Editing a minibinder against a bacterial DUF669 domain-containing protein

The binder covers a patch of beta strands and loops on a bacterial DUF669 domain-containing protein, along with the long tail that ends the target sequence. This surface mixes hydrophobic and charged side chains with exposed backbone.

Target sequence: MPKLDFSHIDDVQDFSPLPDGKYLCRVAEVEETRTHNDDEMWKLRFQVAEGPYLGRYIFDNMVFSDAAVKRVKLICSRLGLDVTGELDLLPQMLKNRVTRLTVETEEYEDDEGRSKRRNVVPYAGYENAGKAEKAPENLKEPSAF

Starting minibinder, 63 residues: GKKEKIYTYEYELEYYDSEAGKTVTVTEETTNDHENGTFVALTVDGINRLLLVISKKLVKEEQ

A model of the two together, with the target as the first chain:
Amino acid sequence: MPKLDFSHIDDVQDFSPLPDGKYLCRVAEVEETRTHNDDEMWKLRFQVAEGPYLGRYIFDNMVFSDAAVKRVKLICSRLGLDVTGELDLLPQMLKNRVTRLTVETEEYEDDEGRSKRRNVVPYAGYENAGKAEKAPENLKEPSAF
Amino acid sequence: GKKEKIYTYEYELEYYDSEAGKTVTVTEETTNDHENGTFVALTVDGINRLLLVISKKLVKEEQ
């Protein structure tokens, strides 16, 4: 697993969700777990890799069930893996790969019945990183290198 | 103060340049000590970027 040194990355001062939009993101972490139905699931933690929201986290899951395997293929392809044949997929193969993620906001109820908002990645919200638009200019530089 | 040595390190850093569609390596110096495999933040071409620390080389020592 890559080590992260946040001492030189600015804190996110606003805990609101990211604005809806597309972000160049890097896979920061892959956590293996299981769904309630005992299917293998990988929790993907992305970091925004450029622009004014640098270092913000975006989360998504891959579920390795028959019903969900098409999305696994889509995600792997959009992370630049070869999906034309058999693939012995390991979590470390995803680490540090880049994709352009579409991020949307959904409303949900927390355990206390309160309405909350969170960022989600829609089903087809992955694009190969090579079709880039110019990133927005920054309002301020990050903390010292 | 006490007399401590000041080390300057040269780093190879890597980021994905979305306009170029490829990974780019930059070389930067700092007295800050970073570990290989960690990420640092820099502004490159007017854009804040996360860069992977690929390598570190000690290039200067001062007292």

All structures and binding effects here are computed, and only experiments could confirm them. Each mutant is made from, and compared with, the best design so far, called the incumbent. Edited residues always belong to the binder.

1. Q: What do Ser18 to Ala and Ala41 to Gly do? A: They bring a predicted loss. In the incumbent, loop residue Ser18 hydrogen-bonds to target Glu50, and Ala41 in strand 3 rests on target Pro142. The edits remove a hydroxyl and a methyl group. Either could matter, but the mutant cannot be placed reliably on the target.

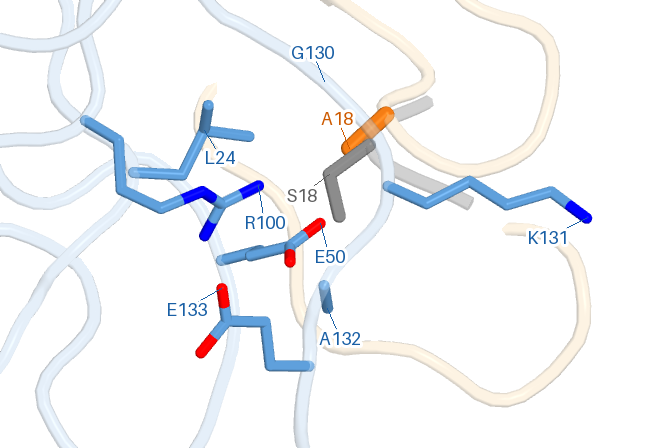
Ser18 to Ala, with the old side chain gray, the new one orange, and target residues including Glu50, Arg100 and Ala132 blue. Throughout, dashed lines are the polar contacts of just the one model drawn; some don't hold up in repeat predictions, and the text doesn't count them.

2. Q: How do Leu13 to Arg and Phe39 to Val fare? A: The calculation disfavors them. Leu13 in strand 1 lies against target Phe145, and Phe39 in strand 3 against target Arg26. Adding charge at one contact and shrinking the other may spoil the packing, though the mutant's placement is uncertain.

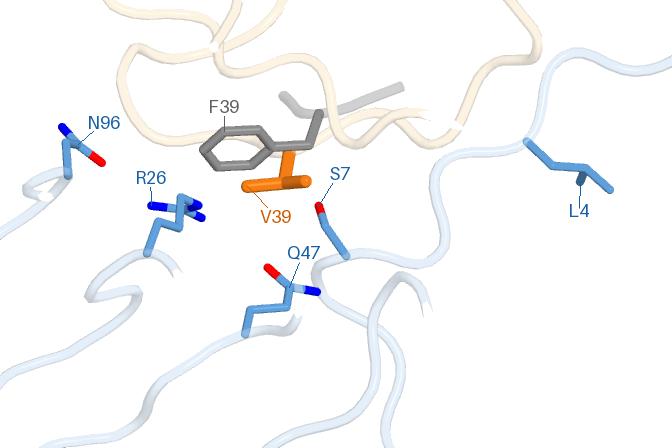
Phe39 to Val, with target Arg26, Gln47 and Asn96.

3. Q: What about Tyr16 to Val with Ile47 to Leu? A: The predicted effect is negative, with no dependable bound model. Tyr16 in strand 1 covers target Leu24, Val98 and Ala129 and hydrogen-bonds to the backbone of target Gly130. Valine lacks both the reach and the hydroxyl, although reshaping Ile47 against target Ala135 could also contribute.

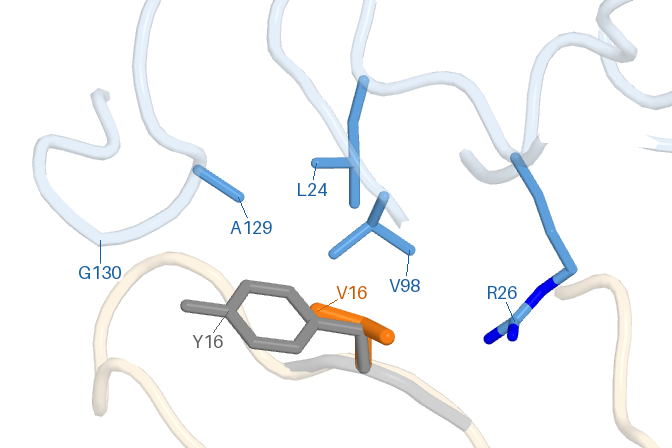
Tyr16 to Val, overlaid on the incumbent's pose, with target Leu24, Val98, Ala129 and Gly130.

4. Q: What follows from Glu19 to Asp and Asn48 to Lys? A: A predicted loss follows, and the binding geometry is unclear. Loop residue Glu19 leans on target Lys134, while Asn48 in strand 4 hydrogen-bonds to target Gly51, Asn138 and Lys140. Aspartate may be too short, or lysine too long for a site linking the target's body and tail.

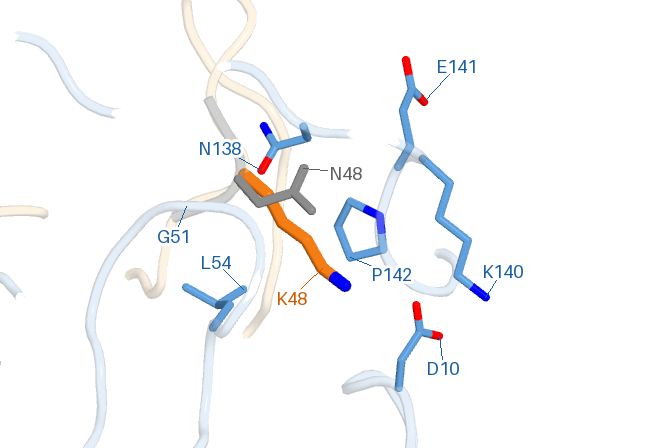
Asn48 to Lys, overlaid on the incumbent's pose, with target Gly51, Leu54, Asn138 and Lys140.

5. Q: What do Thr23 to Phe, Thr27 to Ile and Leu52 to Tyr do? A: They give a large predicted gain, and this mutant becomes the incumbent. In strand 2, Phe23 reaches target Val98 where threonine had no stable contact, while position 27 stays off the interface. In strand 4, Tyr52 settles against target Asn96, which leucine only grazed. Binder Glu14 also gains a salt bridge and a hydrogen bond with target Arg26. The extra aromatic packing plausibly helps, but no edit is tested alone.

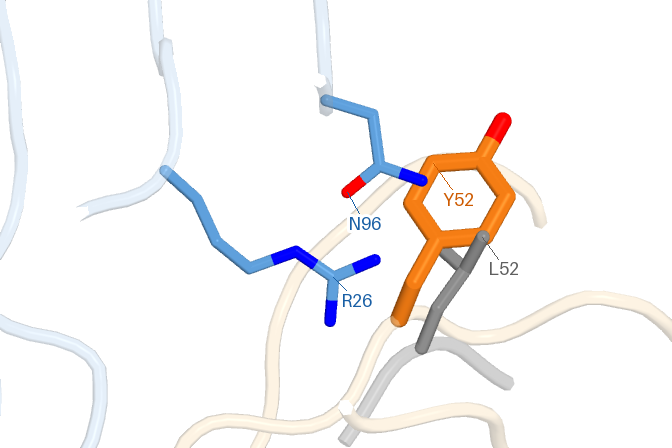
Leu52 to Tyr, with target Arg26 and Asn96.

6. Q: How do Gly21 to Lys and Ala41 to Ile compare? A: They are disfavored by the calculation. Position 41 trades target Pro142 for Leu54, and Lys21 only brushes target Ala129. The binder shifts, and its Tyr16 and Ser18 lose hydrogen bonds to the tail's backbone, perhaps because the added bulk displaces it.

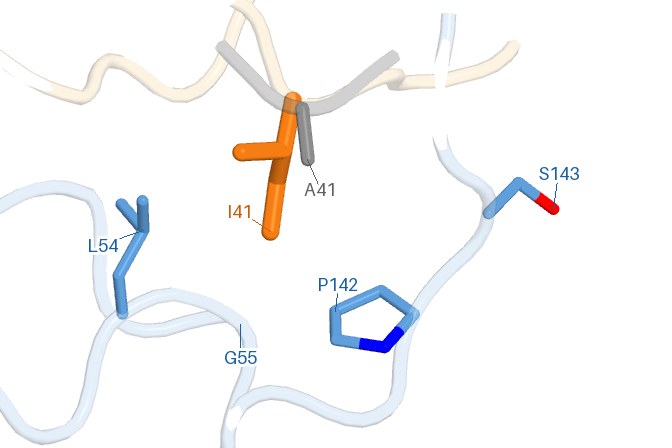
Ala41 to Ile, with target Leu54 and Pro142.

7. Q: What happens with Phe23 to Tyr and His34 to Tyr? A: The result is a predicted loss. The binder moves, position 23 leaves target Val98 for Ala132, and binder Tyr11, Leu13 and loop position 34 all lose target Phe145. Even exchanges between aromatic rings can apparently disturb the wider fit.

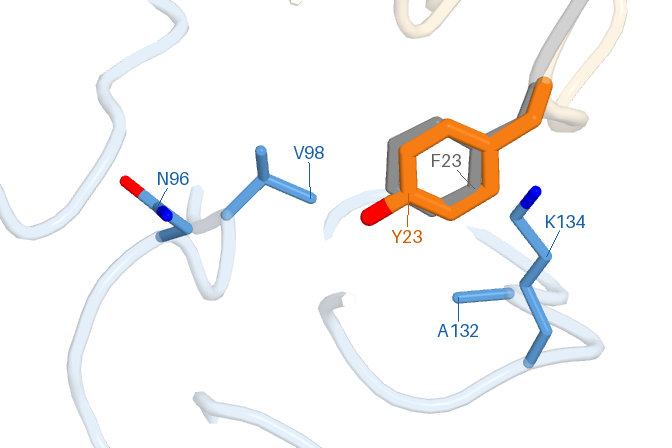
Phe23 to Tyr, with the old binder overlaid on the new pose, beside target Val98 and Ala132.

8. Q: What about Glu14 to Leu with Ala41 to Val? A: The predicted effect is strongly negative, and no trustworthy complex emerges. Leucine in strand 1 cannot replace the salt bridge from Glu14 to target Arg26, and branched valine may crowd target Pro142.

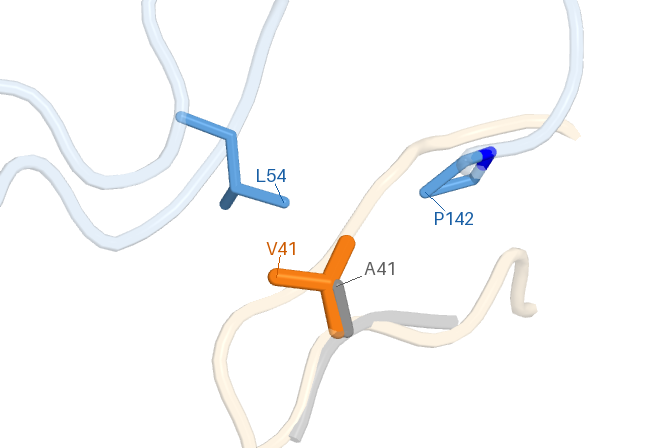
Ala41 to Val, overlaid on the incumbent's pose, with target Leu54 and Pro142.

9. Q: How do Gly1 to Asn and Thr43 to His fare? A: The calculation favors them, and both carry forward. Thr43 in strand 3 only skims target Glu141 and Pro142, and neither new residue holds a stable contact, so direct contacts do not explain the result. Elsewhere, binder Glu19, Ala41 and Asp45 gain backbone hydrogen bonds to target Ala132, Ser143 and Lys134 respectively, while contacts with target Ala135 and Pro142 lapse.

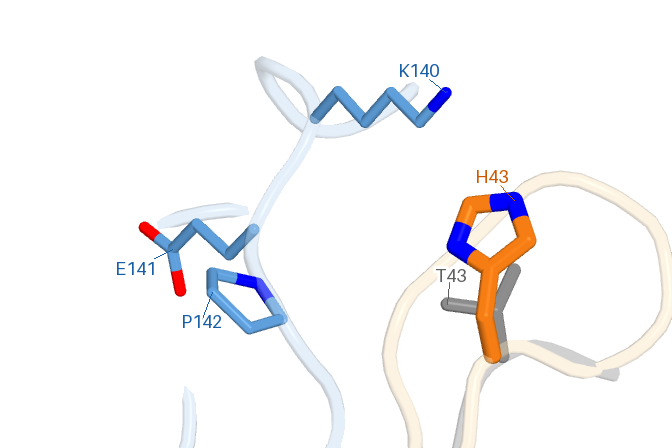
Thr43 to His, with target Lys140, Glu141 and Pro142.

10. Q: What comes of Glu29 to Leu, Asn48 to His and Tyr52 to Ser? A: There is a large predicted loss, with no reliable placement. Glu29 hardly meets the target, so suspicion falls on the other edits. Histidine may fit poorly between target Leu54 and Asn138, and serine lacks the ring that covers target Asn96.

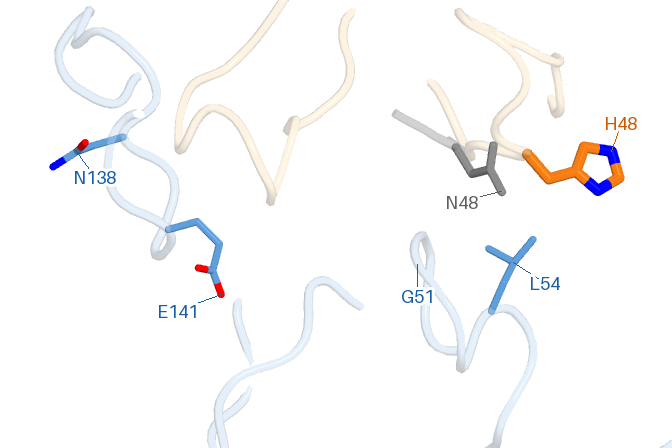
Asn48 to His, with target Gly51, Leu54 and Asn138.

11. Q: What do Tyr52 to Leu and Val53 to Ile do? A: The predicted effect is positive, making this the incumbent. The restored Leu52 gives up a hydrogen bond to target Asn96 but lies against both that residue and target Arg26. Position 53 has no lasting contact either way, and binder Ser18 gains a hydrogen bond to target Arg100. Tyrosine thus appears dispensable, despite arriving in a favored mutant.

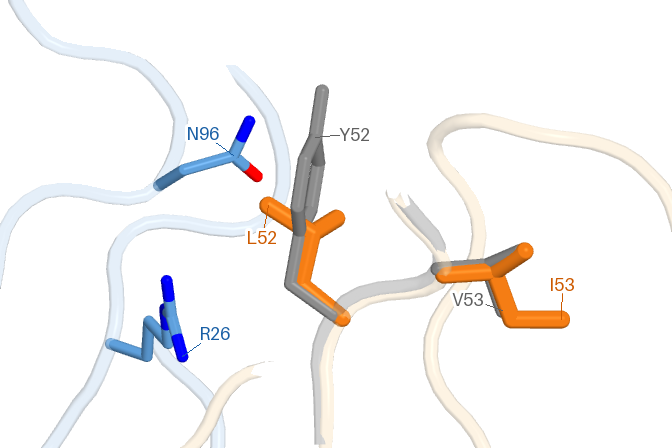
Tyr52 to Leu and Val53 to Ile, with target Arg26 and Asn96.

12. Q: What about Tyr15 to Phe, His43 to Leu and Leu50 to Phe? A: The calculation strongly disfavors them and finds no convincing pose. In this incumbent, His43 lies along target Asn138 to Lys140 and hydrogen-bonds to the backbone there, which a leucine side chain cannot do. Leu50 in strand 4 fits against target Gln47 and Ala49, where a ring may be awkward. Tyr15 merely grazes target Arg26.

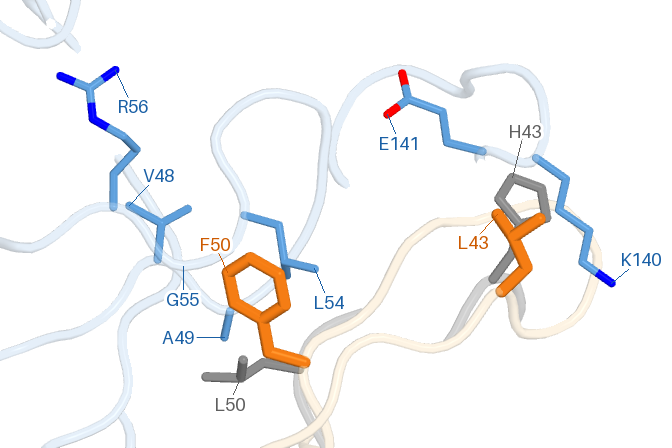
Leu50 to Phe and His43 to Leu, overlaid on the incumbent's pose, with target Ala49, Leu54 and Lys140.

13. Q: How do Asn32 to Val and Leu50 to Met compare? A: They produce a large predicted loss. Loop residue Asn32 hydrogen-bonds to the backbone of target Ala144 and Phe145, whereas valine scarcely reaches the latter. Met50 keeps leucine's contacts and adds target Arg26, Leu54 and Pro142. The missing amide is a plausible cause, though methionine's extra contacts need not mean a better fit.

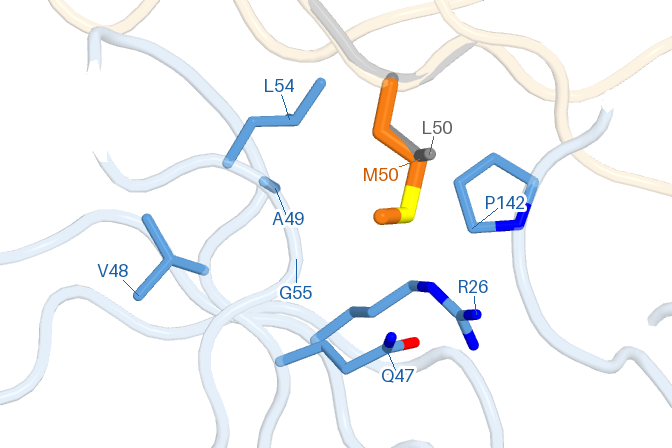
Leu50 to Met, with the old binder overlaid on the new pose, beside target Gln47, Ala49 and Leu54.

14. Q: What follows from Phe23 to Thr, His34 to Phe and His43 to Lys? A: The predicted effect is sharply negative, leaving the pose undetermined. The original residues meet target Val98, Phe145 and the stretch around Asn138 respectively. Threonine probably gives up the first contact, but all three edits could contribute.

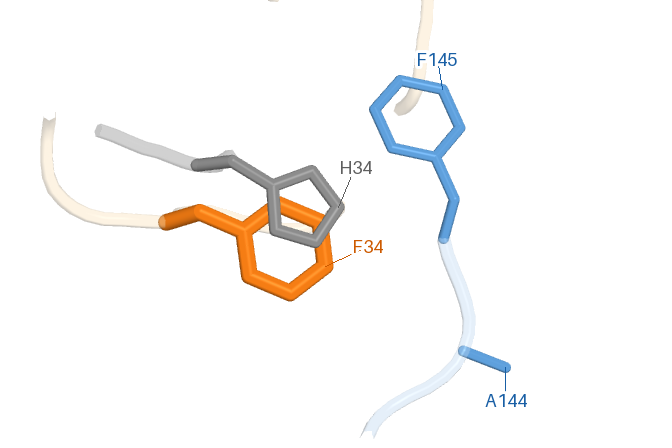
His34 to Phe, with target Ala144 and Phe145.

15. Q: What happens with Glu19 to Leu and Leu50 to Gln? A: The pair is heavily disfavored by the calculation, without a dependable structure. One edit removes a negative charge beside target Lys134, and the other puts a polar amide where leucine meets target Gln47 and Ala49. Either may be a chemical mismatch.

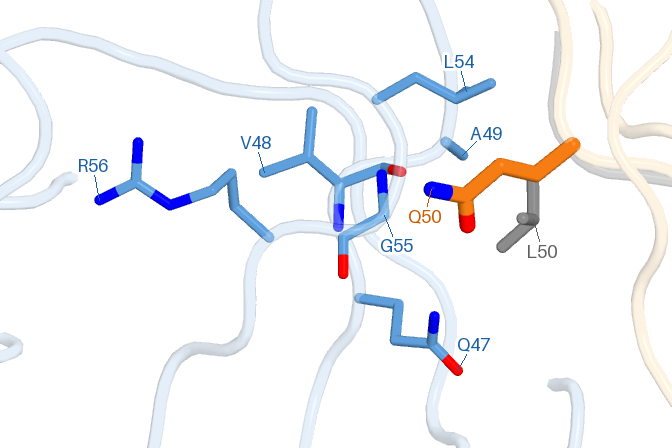
Leu50 to Gln, overlaid on the incumbent's pose, with target Gln47, Ala49 and Leu54.

16. Q: How do Glu19 to Lys and Leu52 to Phe fare? A: The predicted loss is large. Position 19 loses its backbone hydrogen bond with target Ala132 and its contact with target Lys134, possibly through charge repulsion. Phe52 retains target Asn96 but lacks leucine's contact with target Arg26.

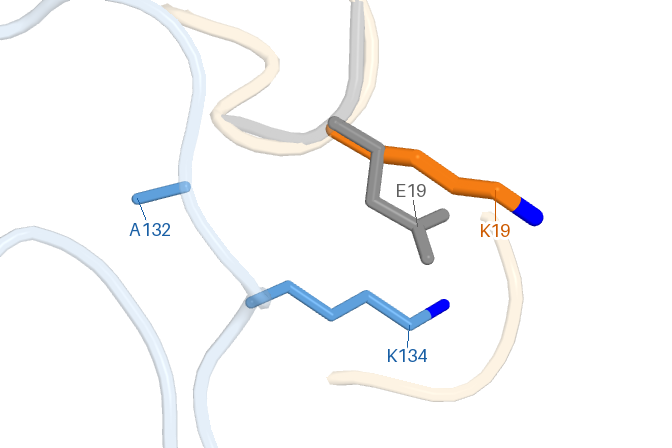
Glu19 to Lys, with target Ala132 and Lys134.

17. Q: What do Glu19 to Ser and Gly21 to Asp do? A: Their predicted effect is strongly negative. Asp21 in strand 2 now rests on target Gly130, but Ser19 only skims the tail, and binder Tyr16 and Ser18 lose hydrogen bonds to target Gly130, Glu50 and Ala132. This turn may depend on glutamate's reach, glycine's flexibility or both.

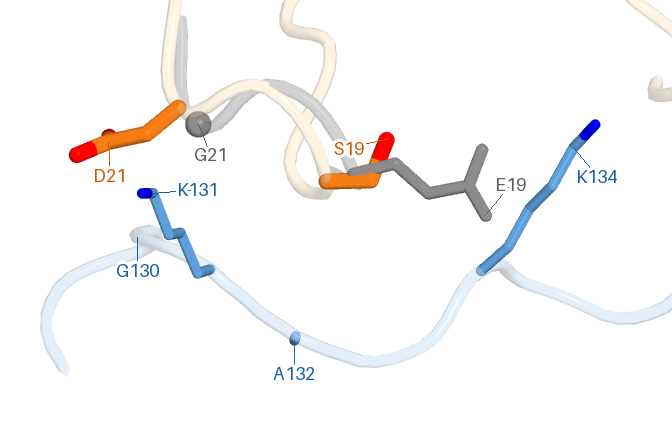
Glu19 to Ser and Gly21 to Asp, with target Gly130, Ala132 and Lys134.

18. Q: What about Tyr15 to Phe with Glu28 to Gln? A: The predicted effect is roughly neutral, so the incumbent stays. Position 15 still grazes target Arg26, and Gln28 in strand 2 keeps the contact with target Phe145, suggesting that neither hydroxyl nor charge is needed. Binder Ala41 and His43 lose target Ser143 and Lys140, as in mutants 13 and 16, so those lapses alone seem insufficient to explain the earlier losses.

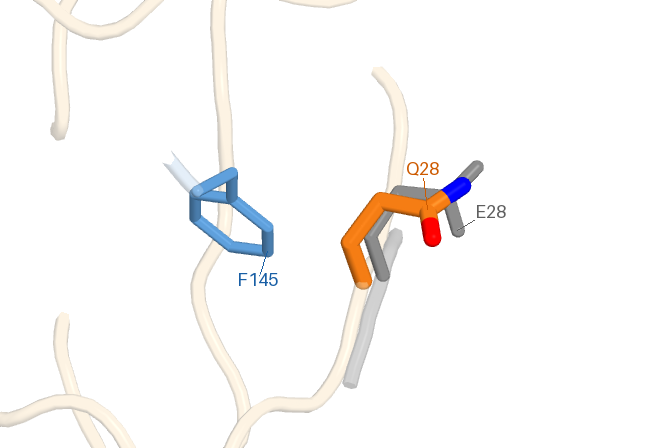
Glu28 to Gln, with target Phe145.

19. Q: What comes of Tyr11 to Phe, Asn48 to Ala and Leu50 to Glu? A: The calculation strongly disfavors the mutant and cannot place it with confidence. Position 11 keeps a ring for target Phe145, but alanine offers target Leu54 less surface, and glutamate may bury a charge against target Ala49.

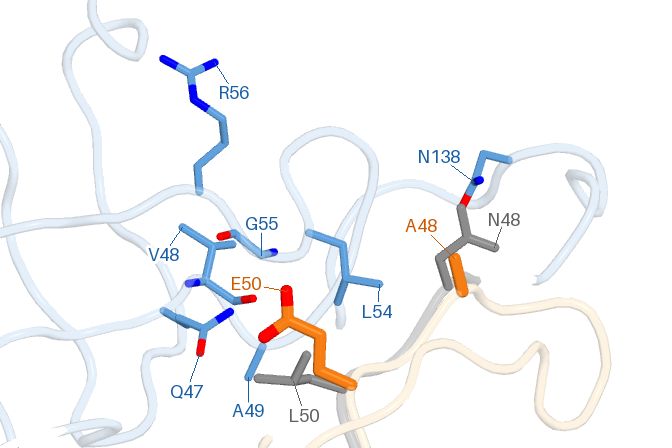
Leu50 to Glu and Asn48 to Ala, overlaid on the incumbent's pose, with target Ala49, Leu54 and Asn138.

The best design overall is mutant 11: NKKEKIYTYEYELEYYDSEAGKFVTVIEETTNDHENGTFVALHVDGINRLLLIISKKLVKEEQ

It carries Gly1 to Asn, Thr23 to Phe, Thr27 to Ile, Thr43 to His and Val53 to Ile, with a large predicted gain over the start and a confidently modelled interface.

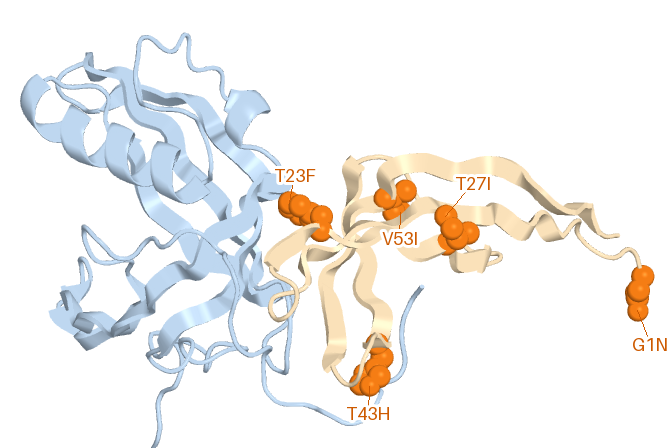
The whole final complex, with the target pale blue, the binder pale orange, and side chains that differ from the start as orange spheres.

The predictions favor a binder that holds both the target's strands and its tail, although each position's preference is inferred from combined edits. On the strands, they favor aromatic Tyr16 and Phe23 over target Val98, acidic Glu14 with hydrophobic Phe39 and Leu52 around target Arg26, and Leu50 against target Gln47. Binder Asn48 and Leu50 also pair backbone to backbone with target Gly51 and Ala49.

Along the tail, they favor a pocket for target Phe145, lined by binder Tyr11, Leu13, His34, Val40 and Leu42, with polar Thr30 and Asn32 bonding to the target's backbone. Binder Ser18 and His43 supply further side-chain hydrogen bonds, and acidic Glu19 lies against target Lys134.

Every mutant that replaces binder Glu19, Asn48 or Leu50, or the small Gly21 or Ala41, is disfavored, while conservative edits at binder positions 15 and 28 are tolerated. The predictions argue against putting charge into hydrophobic contacts, enlarging those small residues, or removing polar groups that hold the tail.